# Nanobody mutations against a bacterial GIY-YIG domain-containing protein

The target is a bacterial GIY-YIG domain-containing protein.

Target sequence: MLGPFLLKYHHMFVNSSSTGAFILSRNGRSADYVGASADDLVGTLGRFARQSDYRYFWFVEARSDREAAEIEQTWLHRYRPSDNPSRSSALHGSGWRCTIEGCPTCALATSVR

Starting nanobody, numbered sequentially along the chain: EVQLVESGGGVVQPGGSLRLSCAASGFTISSYAMYWYRQAAGIERELIAAIRRSGSISYVDSVKGRFTISRDNSENTMYLQMNSLRAEDTGLYYCARLDPGGGIGGREEEFFSWGQGTLVTVSS

The predicted pose of the binder on its target:
């Protein structure tokens, strides 16, 4: 991943028409929100820059929508961001499977069942 | 060893022009996204211009239309042409190479290779 960067400078780091996954943060040290965008990563980050209190971001460019979504799910599991919906379940039926050693999200899902 | 050496700073009157150079060694400048930052006294370092590996260019609004970033791959050098200079442009100007290996809990400056800076003073 690349970052942290100031979110207001997203257009300085992210290529136009990019697909990828991103992490948003208020303090530049914690993952507060995780998302993905197809073909408009720079525009998606621009909307958050104008319409949220996030100040920092990390990102990775992906080769496809599926790759971006898989990275997003990996980061949701790894970082458990406070601002995402609490439904951090594994993507059953999607073909994606968590491979994180000692994943806290998978451990919690097992405990809740 | 990666080195970035800035030059071309100096004292200039408002409305004047300067051209900064960033000579790169230890890597091929076109293989990395390259950036210009500046730092005024008492202020955190701020990003001003970018040239990406593709050659695509971006500026922050405060310099757009006045500054031009470029690179000469045969000389392995990046430039910043600064026109219509203002007192608020005074500061230490750095070139930077974006390095891989960003992550949660790091600082932005840790993911760049930095030059030493060149001083630009805009004073009447």
């Amino acid at each position: 991943m690349l970052g942290p960067f100031l979110l207001k400078y997203h257009h300085m780091f992210v290529n136009s028409s990019s697909t990828g996954a991103f992490i948003l943060s208020r303090n530049g040290r914690s993952a507060d929100y995780v998302g993905a965008s197809a073909d408009d990563l720079v525009g998606t980050l621009g909307r958050f820059a104008r319409q949220s209190d996030y100040r920092y971001f990390w990102f990775v460019e992906a080769r496809s929508d599926r790759e971006a979504a898989e990275i997003e799910q990996t980061w949701l599991h790894r970082y458990r961001p406070s601002d995402n919906p609490s439904r951090s379940s594994a993507l059953h039926g999607s073909g994606w499977r968590c491979t994180i050693e000692g994943c806290p999200t998978c451990a919690l899902a097992t405990s809740v069942r | 060893e990666v080195q970035l050496v800035e030059s071309g700073g100096g004292v200039v009157q408002p409305g004047g022009s300067l051209r900064l150079s960033c000579a790169a060694s230890g890597f091929t400048i076109s293989s990395y996204a390259m950036y210009w930052y500046r730092q005024a006294a008492g202020i955190e370092r701020e990003l001003i211009a970018a040239i990406r590996r593709s050659g695509s260019i971006s500026y922050v609004d405060s310099v757009k239309g006045r500054f031009t970033i470029s690179r000469d791959n045969s000389e392995n050098t990046m430039y910043l042409q600064m026109n219509s200079l203002r007192a608020e442009d005074t500061g230490l100007y750095y070139c930077a190479r974006l390095d891989p290996g960003g992550g949660i809990g790091g600082r932005e400056e840790e993911f760049f290779s930095w030059g030493q800076g060149t001083l630009v003073t805009v004073s009447s």

All structures and binding effects described here are computed predictions, not measurements.

## Tyr35Phe, Ser58Asn and Gly102His

Under Tyr35Phe, Ser58Asn and Gly102His together, predicted binding is far worse than for the parent, the starting design. In the parent, these CDR1, CDR2 and CDR3 residues hydrogen-bond to the target backbone at Met12, His11 and Met1, respectively. The candidate has no reliable bound pose, and no single mutation can be blamed.

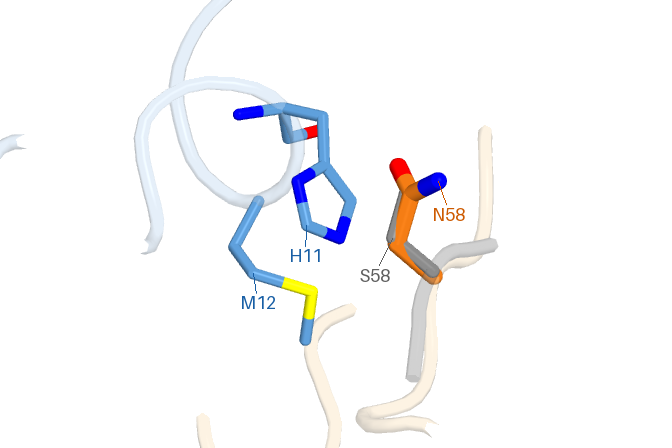
Ser58Asn beside target His11 and Met12, with the old side chain gray, the new one orange and target residues blue. The close-ups each come from a single predicted structure, whose polar contacts are dashed; the description keeps to bonds found in a majority of the models.

## Arg107His

The Arg107His variant is predicted to bind much less strongly. Arg107, in CDR3, only grazes target Pro4, yet with histidine the nanobody cannot be placed confidently. So slight a contact does not explain the loss.

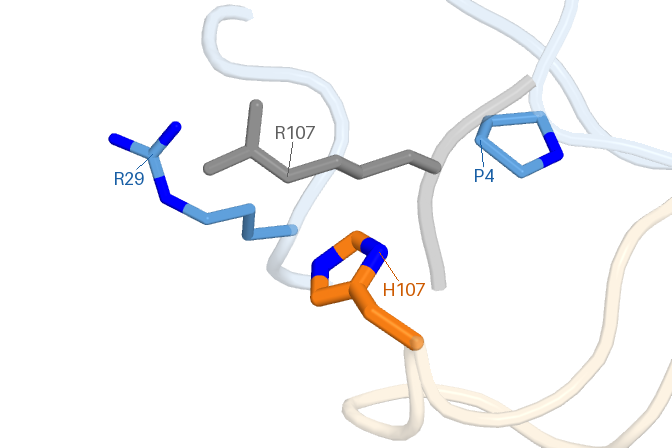
Arg107His laid onto the parent's pose, near target Pro4 and Arg29.

## Phe112Glu

With Phe112Glu, interaction with the target is expected to be strongly disfavoured. Phe112 in CDR3 rests against target Phe5 and Phe13, and the candidate lacks a dependable pose. Glutamate likely removes aromatic packing while pushing a charge against a hydrophobic patch.

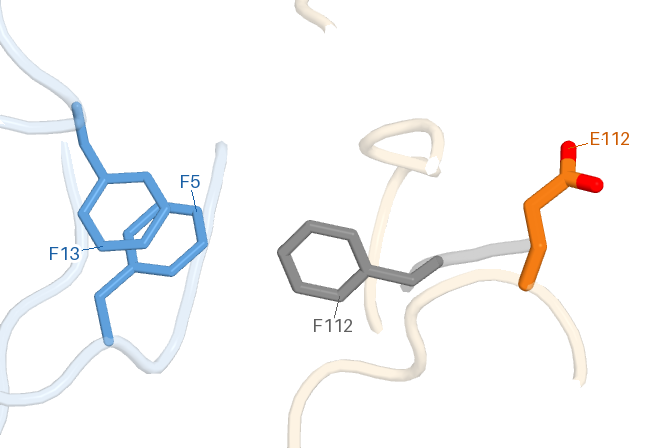
Phe112Glu beside target Phe5 and Phe13.

## Gly105Asp

Under Gly105Asp, computed binding is far worse. Gly105 in CDR3 lightly touches target Arg29 and Trp58, and aspartate leaves the complex uncertain despite the nearby positive charge. The loop may need glycine's small size or backbone freedom here.

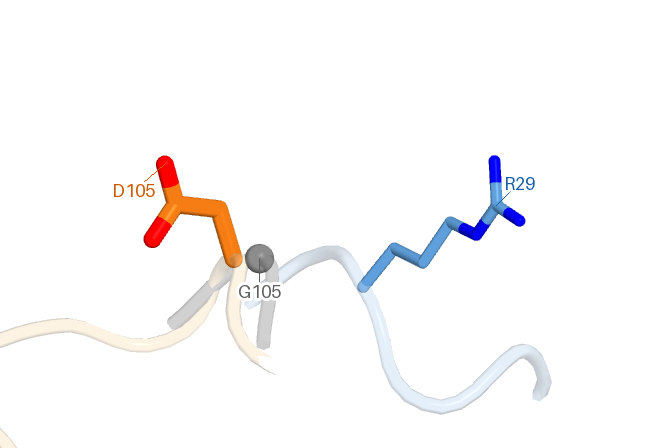
Gly105Asp beside target Arg29.

## Arg107Met

The Arg107Met variant is predicted to bind less strongly. The parent's faint contact with target Pro4 gives way to an uncertain pose. Methionine is long and flexible like arginine, which suggests that those properties alone are insufficient.

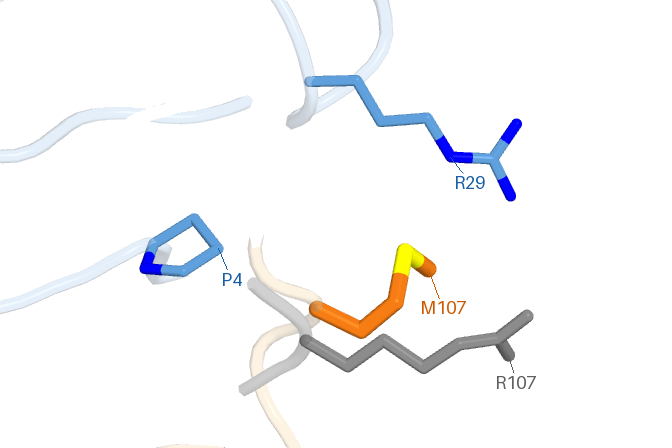
Arg107Met near target Pro4 and Arg29.

## Tyr35Asp

With Tyr35Asp, the modelled interaction is strongly disfavoured. The parent's Tyr35 hydrogen-bonds to the backbone of target Met12 and lies against Phe13, whereas the candidate has no convincing pose. Aspartate is probably too short for that bond and too polar for that packing.

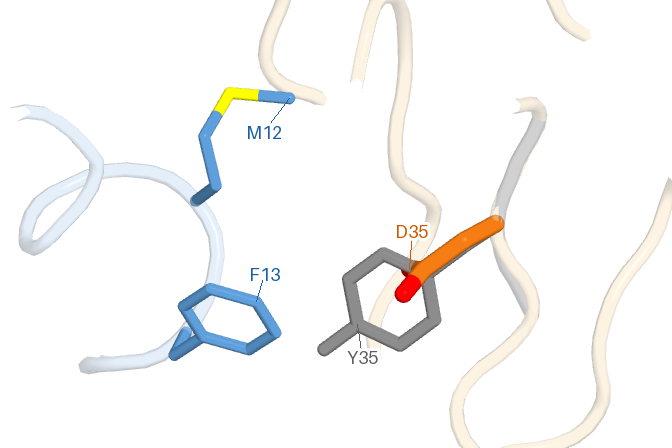
Tyr35Asp laid onto the parent's pose, beside target Met12 and Phe13.

## Glu108Pro

Under Glu108Pro, predicted binding is essentially unaffected, and the parent stays. This CDR3 position trades packing against target Phe5 for Pro4, while binder Gly103 loses its backbone hydrogen bond to target Gly3. The new contact may offset the losses.

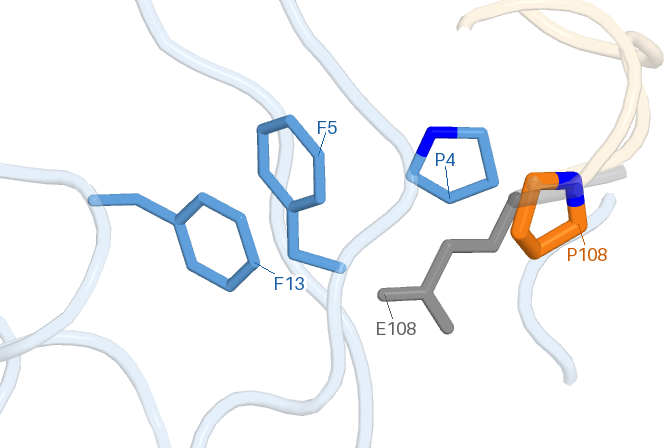
Glu108Pro with target Pro4, Phe5 and Phe13.

## Arg107Ile

The Arg107Ile variant is expected to bind less strongly. Again the pose becomes unreliable, although arginine merely brushes target Pro4. Histidine, methionine and isoleucine all lack arginine's full positive charge, so charge may matter in a way the contacts do not reveal.

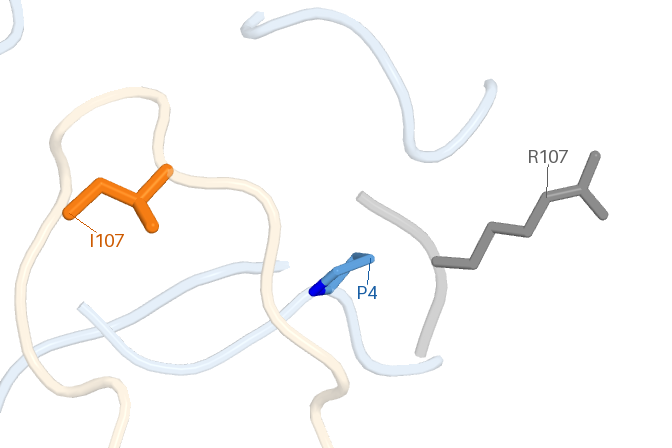
Arg107Ile laid onto the parent's pose, near target Pro4.

## Gly106Tyr

With Gly106Tyr, interaction is predicted to be favoured, and the candidate becomes the parent. At this CDR3 position, glycine and tyrosine alike only skim target Pro4 and Gly28, so the contacts leave the gain unexplained.

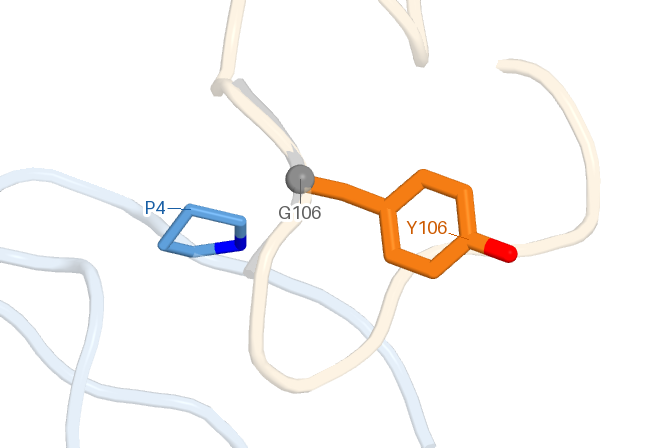
Gly106Tyr near target Pro4.

## Asp99Asn, Tyr106Gly and Phe111Leu

Under Asp99Asn, Tyr106Gly and Phe111Leu, all in CDR3, computed binding is better. This candidate becomes the parent, returning position 106 to glycine.

Asn99 grazes target Leu2, where aspartate has no steady contact, and Gly106 stays marginally in touch with target Pro4 and Gly28. Leu111 keeps phenylalanine's packing against target Gly3 and Pro4 and adds Phe5. Branched leucine may fit this surface better, but the candidate does not separate the mutations' contributions.

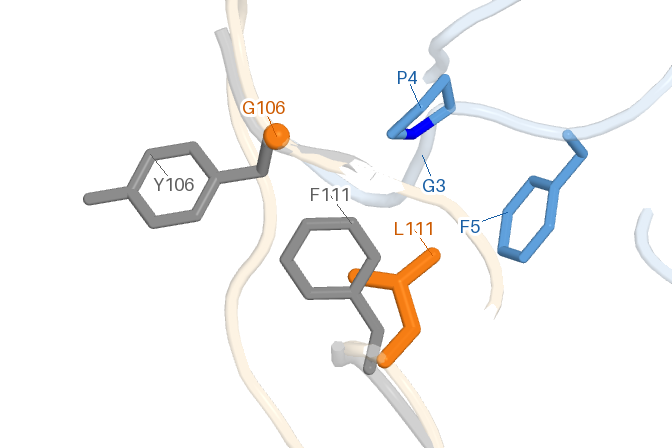
Phe111Leu and Tyr106Gly with target Gly3, Pro4 and Phe5.

## Tyr59Lys

The Tyr59Lys variant is predicted to bind about as strongly and is not carried forward. Either residue at this CDR2 position makes only glancing contact with target His11 and Met12, which probably explains the tolerance for such different chemistry.

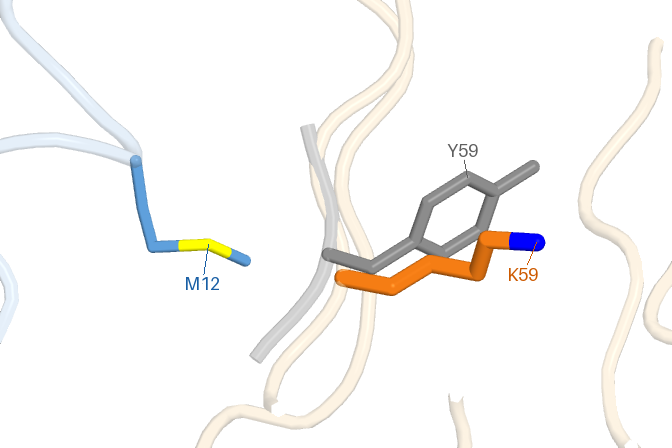
Tyr59Lys near target Met12.

## Arg52Met

With Arg52Met, interaction is expected to be favoured, making this candidate the parent. In CDR2, arginine's hydrogen bond to the backbone of target Met12 gives way to methionine packing against Phe13. Binder Tyr35 also recovers its bond to that Met12 backbone, absent in the preceding parent.

Elsewhere, binder Gly103 loses its bond to target Gly3, and binder Leu111 and Phe112 lose packing against target Pro4 and Phe13, respectively. A flexible nonpolar side chain beside the aromatic ring, together with the restored Tyr35 bond, plausibly outweighs these losses.

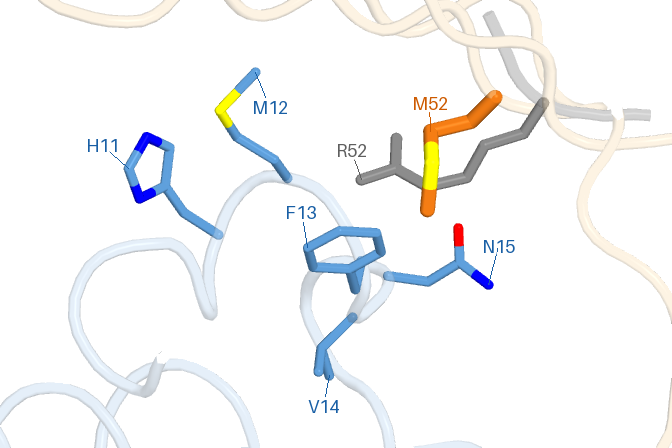
Arg52Met with target His11, Met12, Phe13, Val14 and Asn15.

## Glu108Tyr

Under Glu108Tyr, modelled binding is worse. Glutamate lies against target Phe5, whereas tyrosine only brushes Pro4. Binder Leu111 regains target Pro4, and binder Phe112 shifts from target Phe5 to Phe13. Since proline gives up the same Phe5 contact at no clear cost in an earlier parent, the penalty may come from tyrosine's bulk disturbing its neighbours.

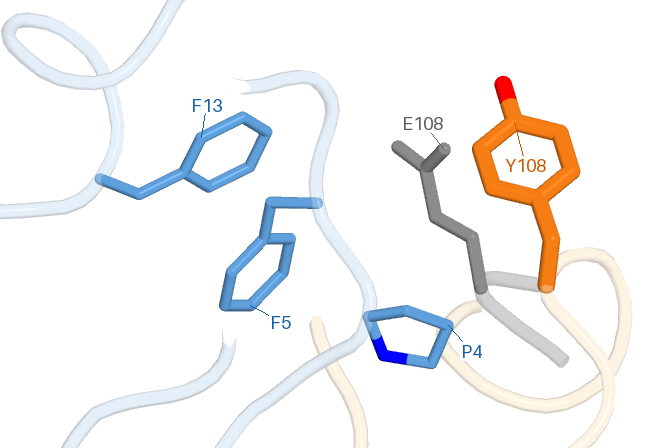
Glu108Tyr with target Pro4, Phe5 and Phe13.

## Leu111Phe

The Leu111Phe variant is predicted to bind much less strongly. Leucine packs against target Gly3 and Phe5, while phenylalanine meets Gly3 and Pro4. This reversal isolates position 111 and supports leucine in the current parent, probably because it reaches Phe5.

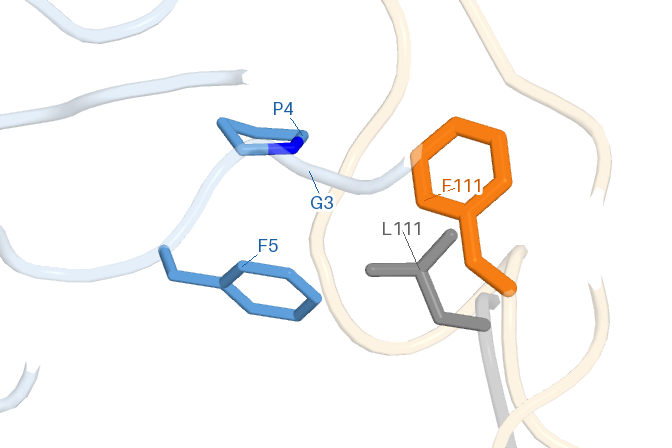
Leu111Phe with target Gly3, Pro4 and Phe5.

## Tyr35Arg

With Tyr35Arg, the computed interaction is heavily disfavoured. Tyrosine's bond to target Met12 and packing against Phe13 give way to an unreliable pose. Both aspartate and arginine fare badly here, suggesting that the site suits a neutral ring with a hydrogen-bonding tip.

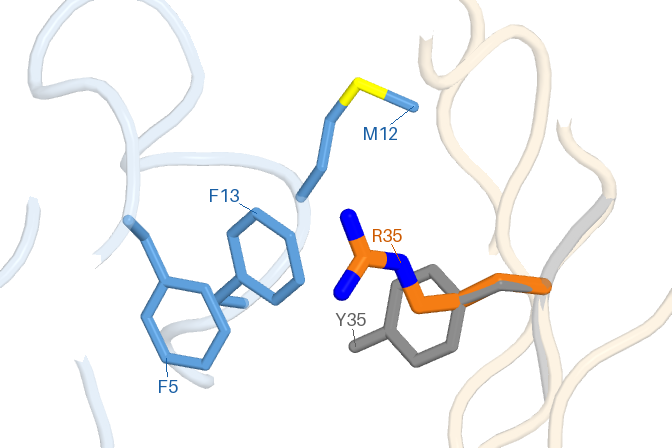
Tyr35Arg laid onto the parent's pose, with target Phe5, Met12 and Phe13.

## Gly103Gln

Under Gly103Gln, predicted binding is about the same, and the parent is retained. The hydrogen bond to target Trp58 survives, presumably because it uses this CDR3 residue's backbone. Binder Leu98 and Ile104 gain packing against target Leu2 and Ser30, respectively, and binder Gly102 gains a backbone bond to target Met1. These additions bring no clear benefit.

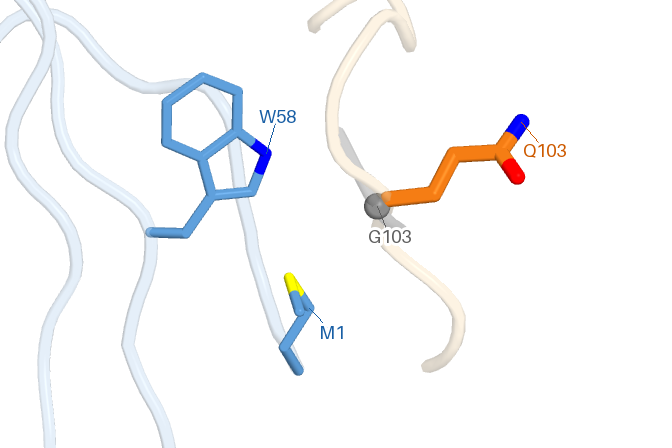
Gly103Gln with target Met1 and Trp58.

## Tyr59Phe, Ile104Leu and Gly105Ser

The variant combining Tyr59Phe, Ile104Leu and Gly105Ser is expected to bind far less strongly. The parent's Ile104 nestles against target Ile23, Trp58 and Tyr79, but leucine only grazes Met1. Ser105 has no steady contact, binder Gly103 loses its bond to target Trp58, and Phe59 keeps just a light touch on target Met12. This stretch of CDR3 appears to leave its site, perhaps through altered branching at 104 or reduced flexibility at 105, though no mutation is tested alone.

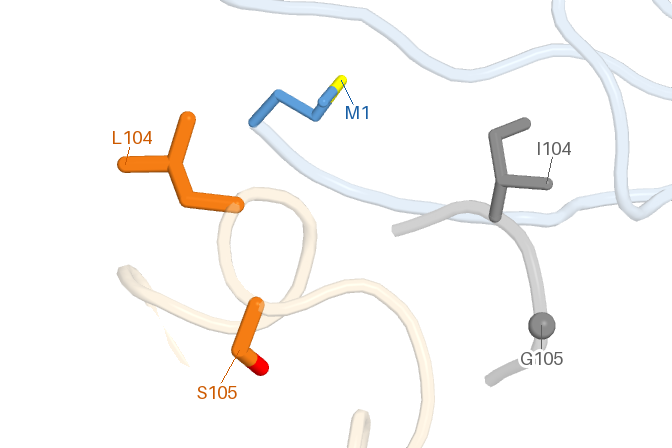
Ile104Leu and Gly105Ser near target Met1, with the parent laid onto the candidate's pose.

## The design with Arg52Met, Asp99Asn and Phe111Leu

The best design overall carries Arg52Met, Asp99Asn and Phe111Leu. Its predicted binding is far better than that of the starting nanobody, and its interface is modelled with confidence.

Final sequence: EVQLVESGGGVVQPGGSLRLSCAASGFTISSYAMYWYRQAAGIERELIAAIMRSGSISYVDSVKGRFTISRDNSENTMYLQMNSLRAEDTGLYYCARLNPGGGIGGREEELFSWGQGTLVTVSS

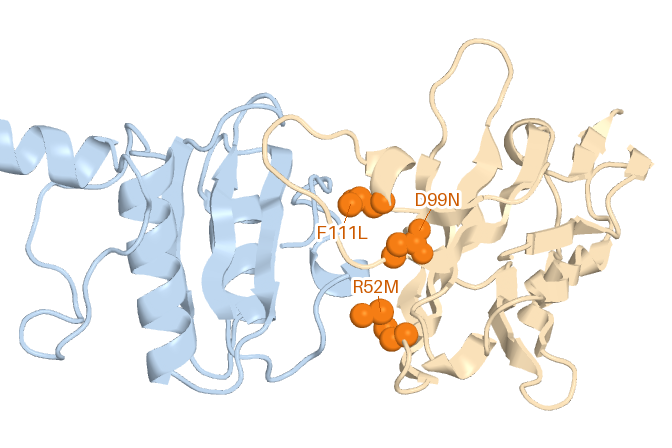
The final complex, with the target pale blue, the binder pale orange and the side chains changed by Arg52Met, Asp99Asn and Phe111Leu as orange spheres.

## What this target wants from a binder

The predictions favour largely nonpolar cover for target Tyr9, Met12 and Phe13, supplied by binder framework residues Leu47 and Val60 and by Ala50, Met52 and Ser58 in CDR2. Methionine is preferred to arginine at 52. Binder Tyr35 adds a ring against target Phe13 and a hydrogen bond to the Met12 backbone.

In CDR3, they favour Leu98, Glu108, Leu111 and Phe112 gathered around target Phe5, with leucine rather than phenylalanine at 111. Binder Ile104 supplies hydrophobic packing against target Ile23, Trp58 and Tyr79, flanked by a backbone hydrogen bond from binder position 103 and a glycine at 105. Binder Arg107 is worth keeping despite its slight contact.

Lysine at binder position 59, glutamine at 103 and proline at 108 appear tolerated. The predictions argue against charge at 35, acidic residues at 105 or 112, tyrosine at 108, and changes that pull Ile104 away from its hydrophobic patch.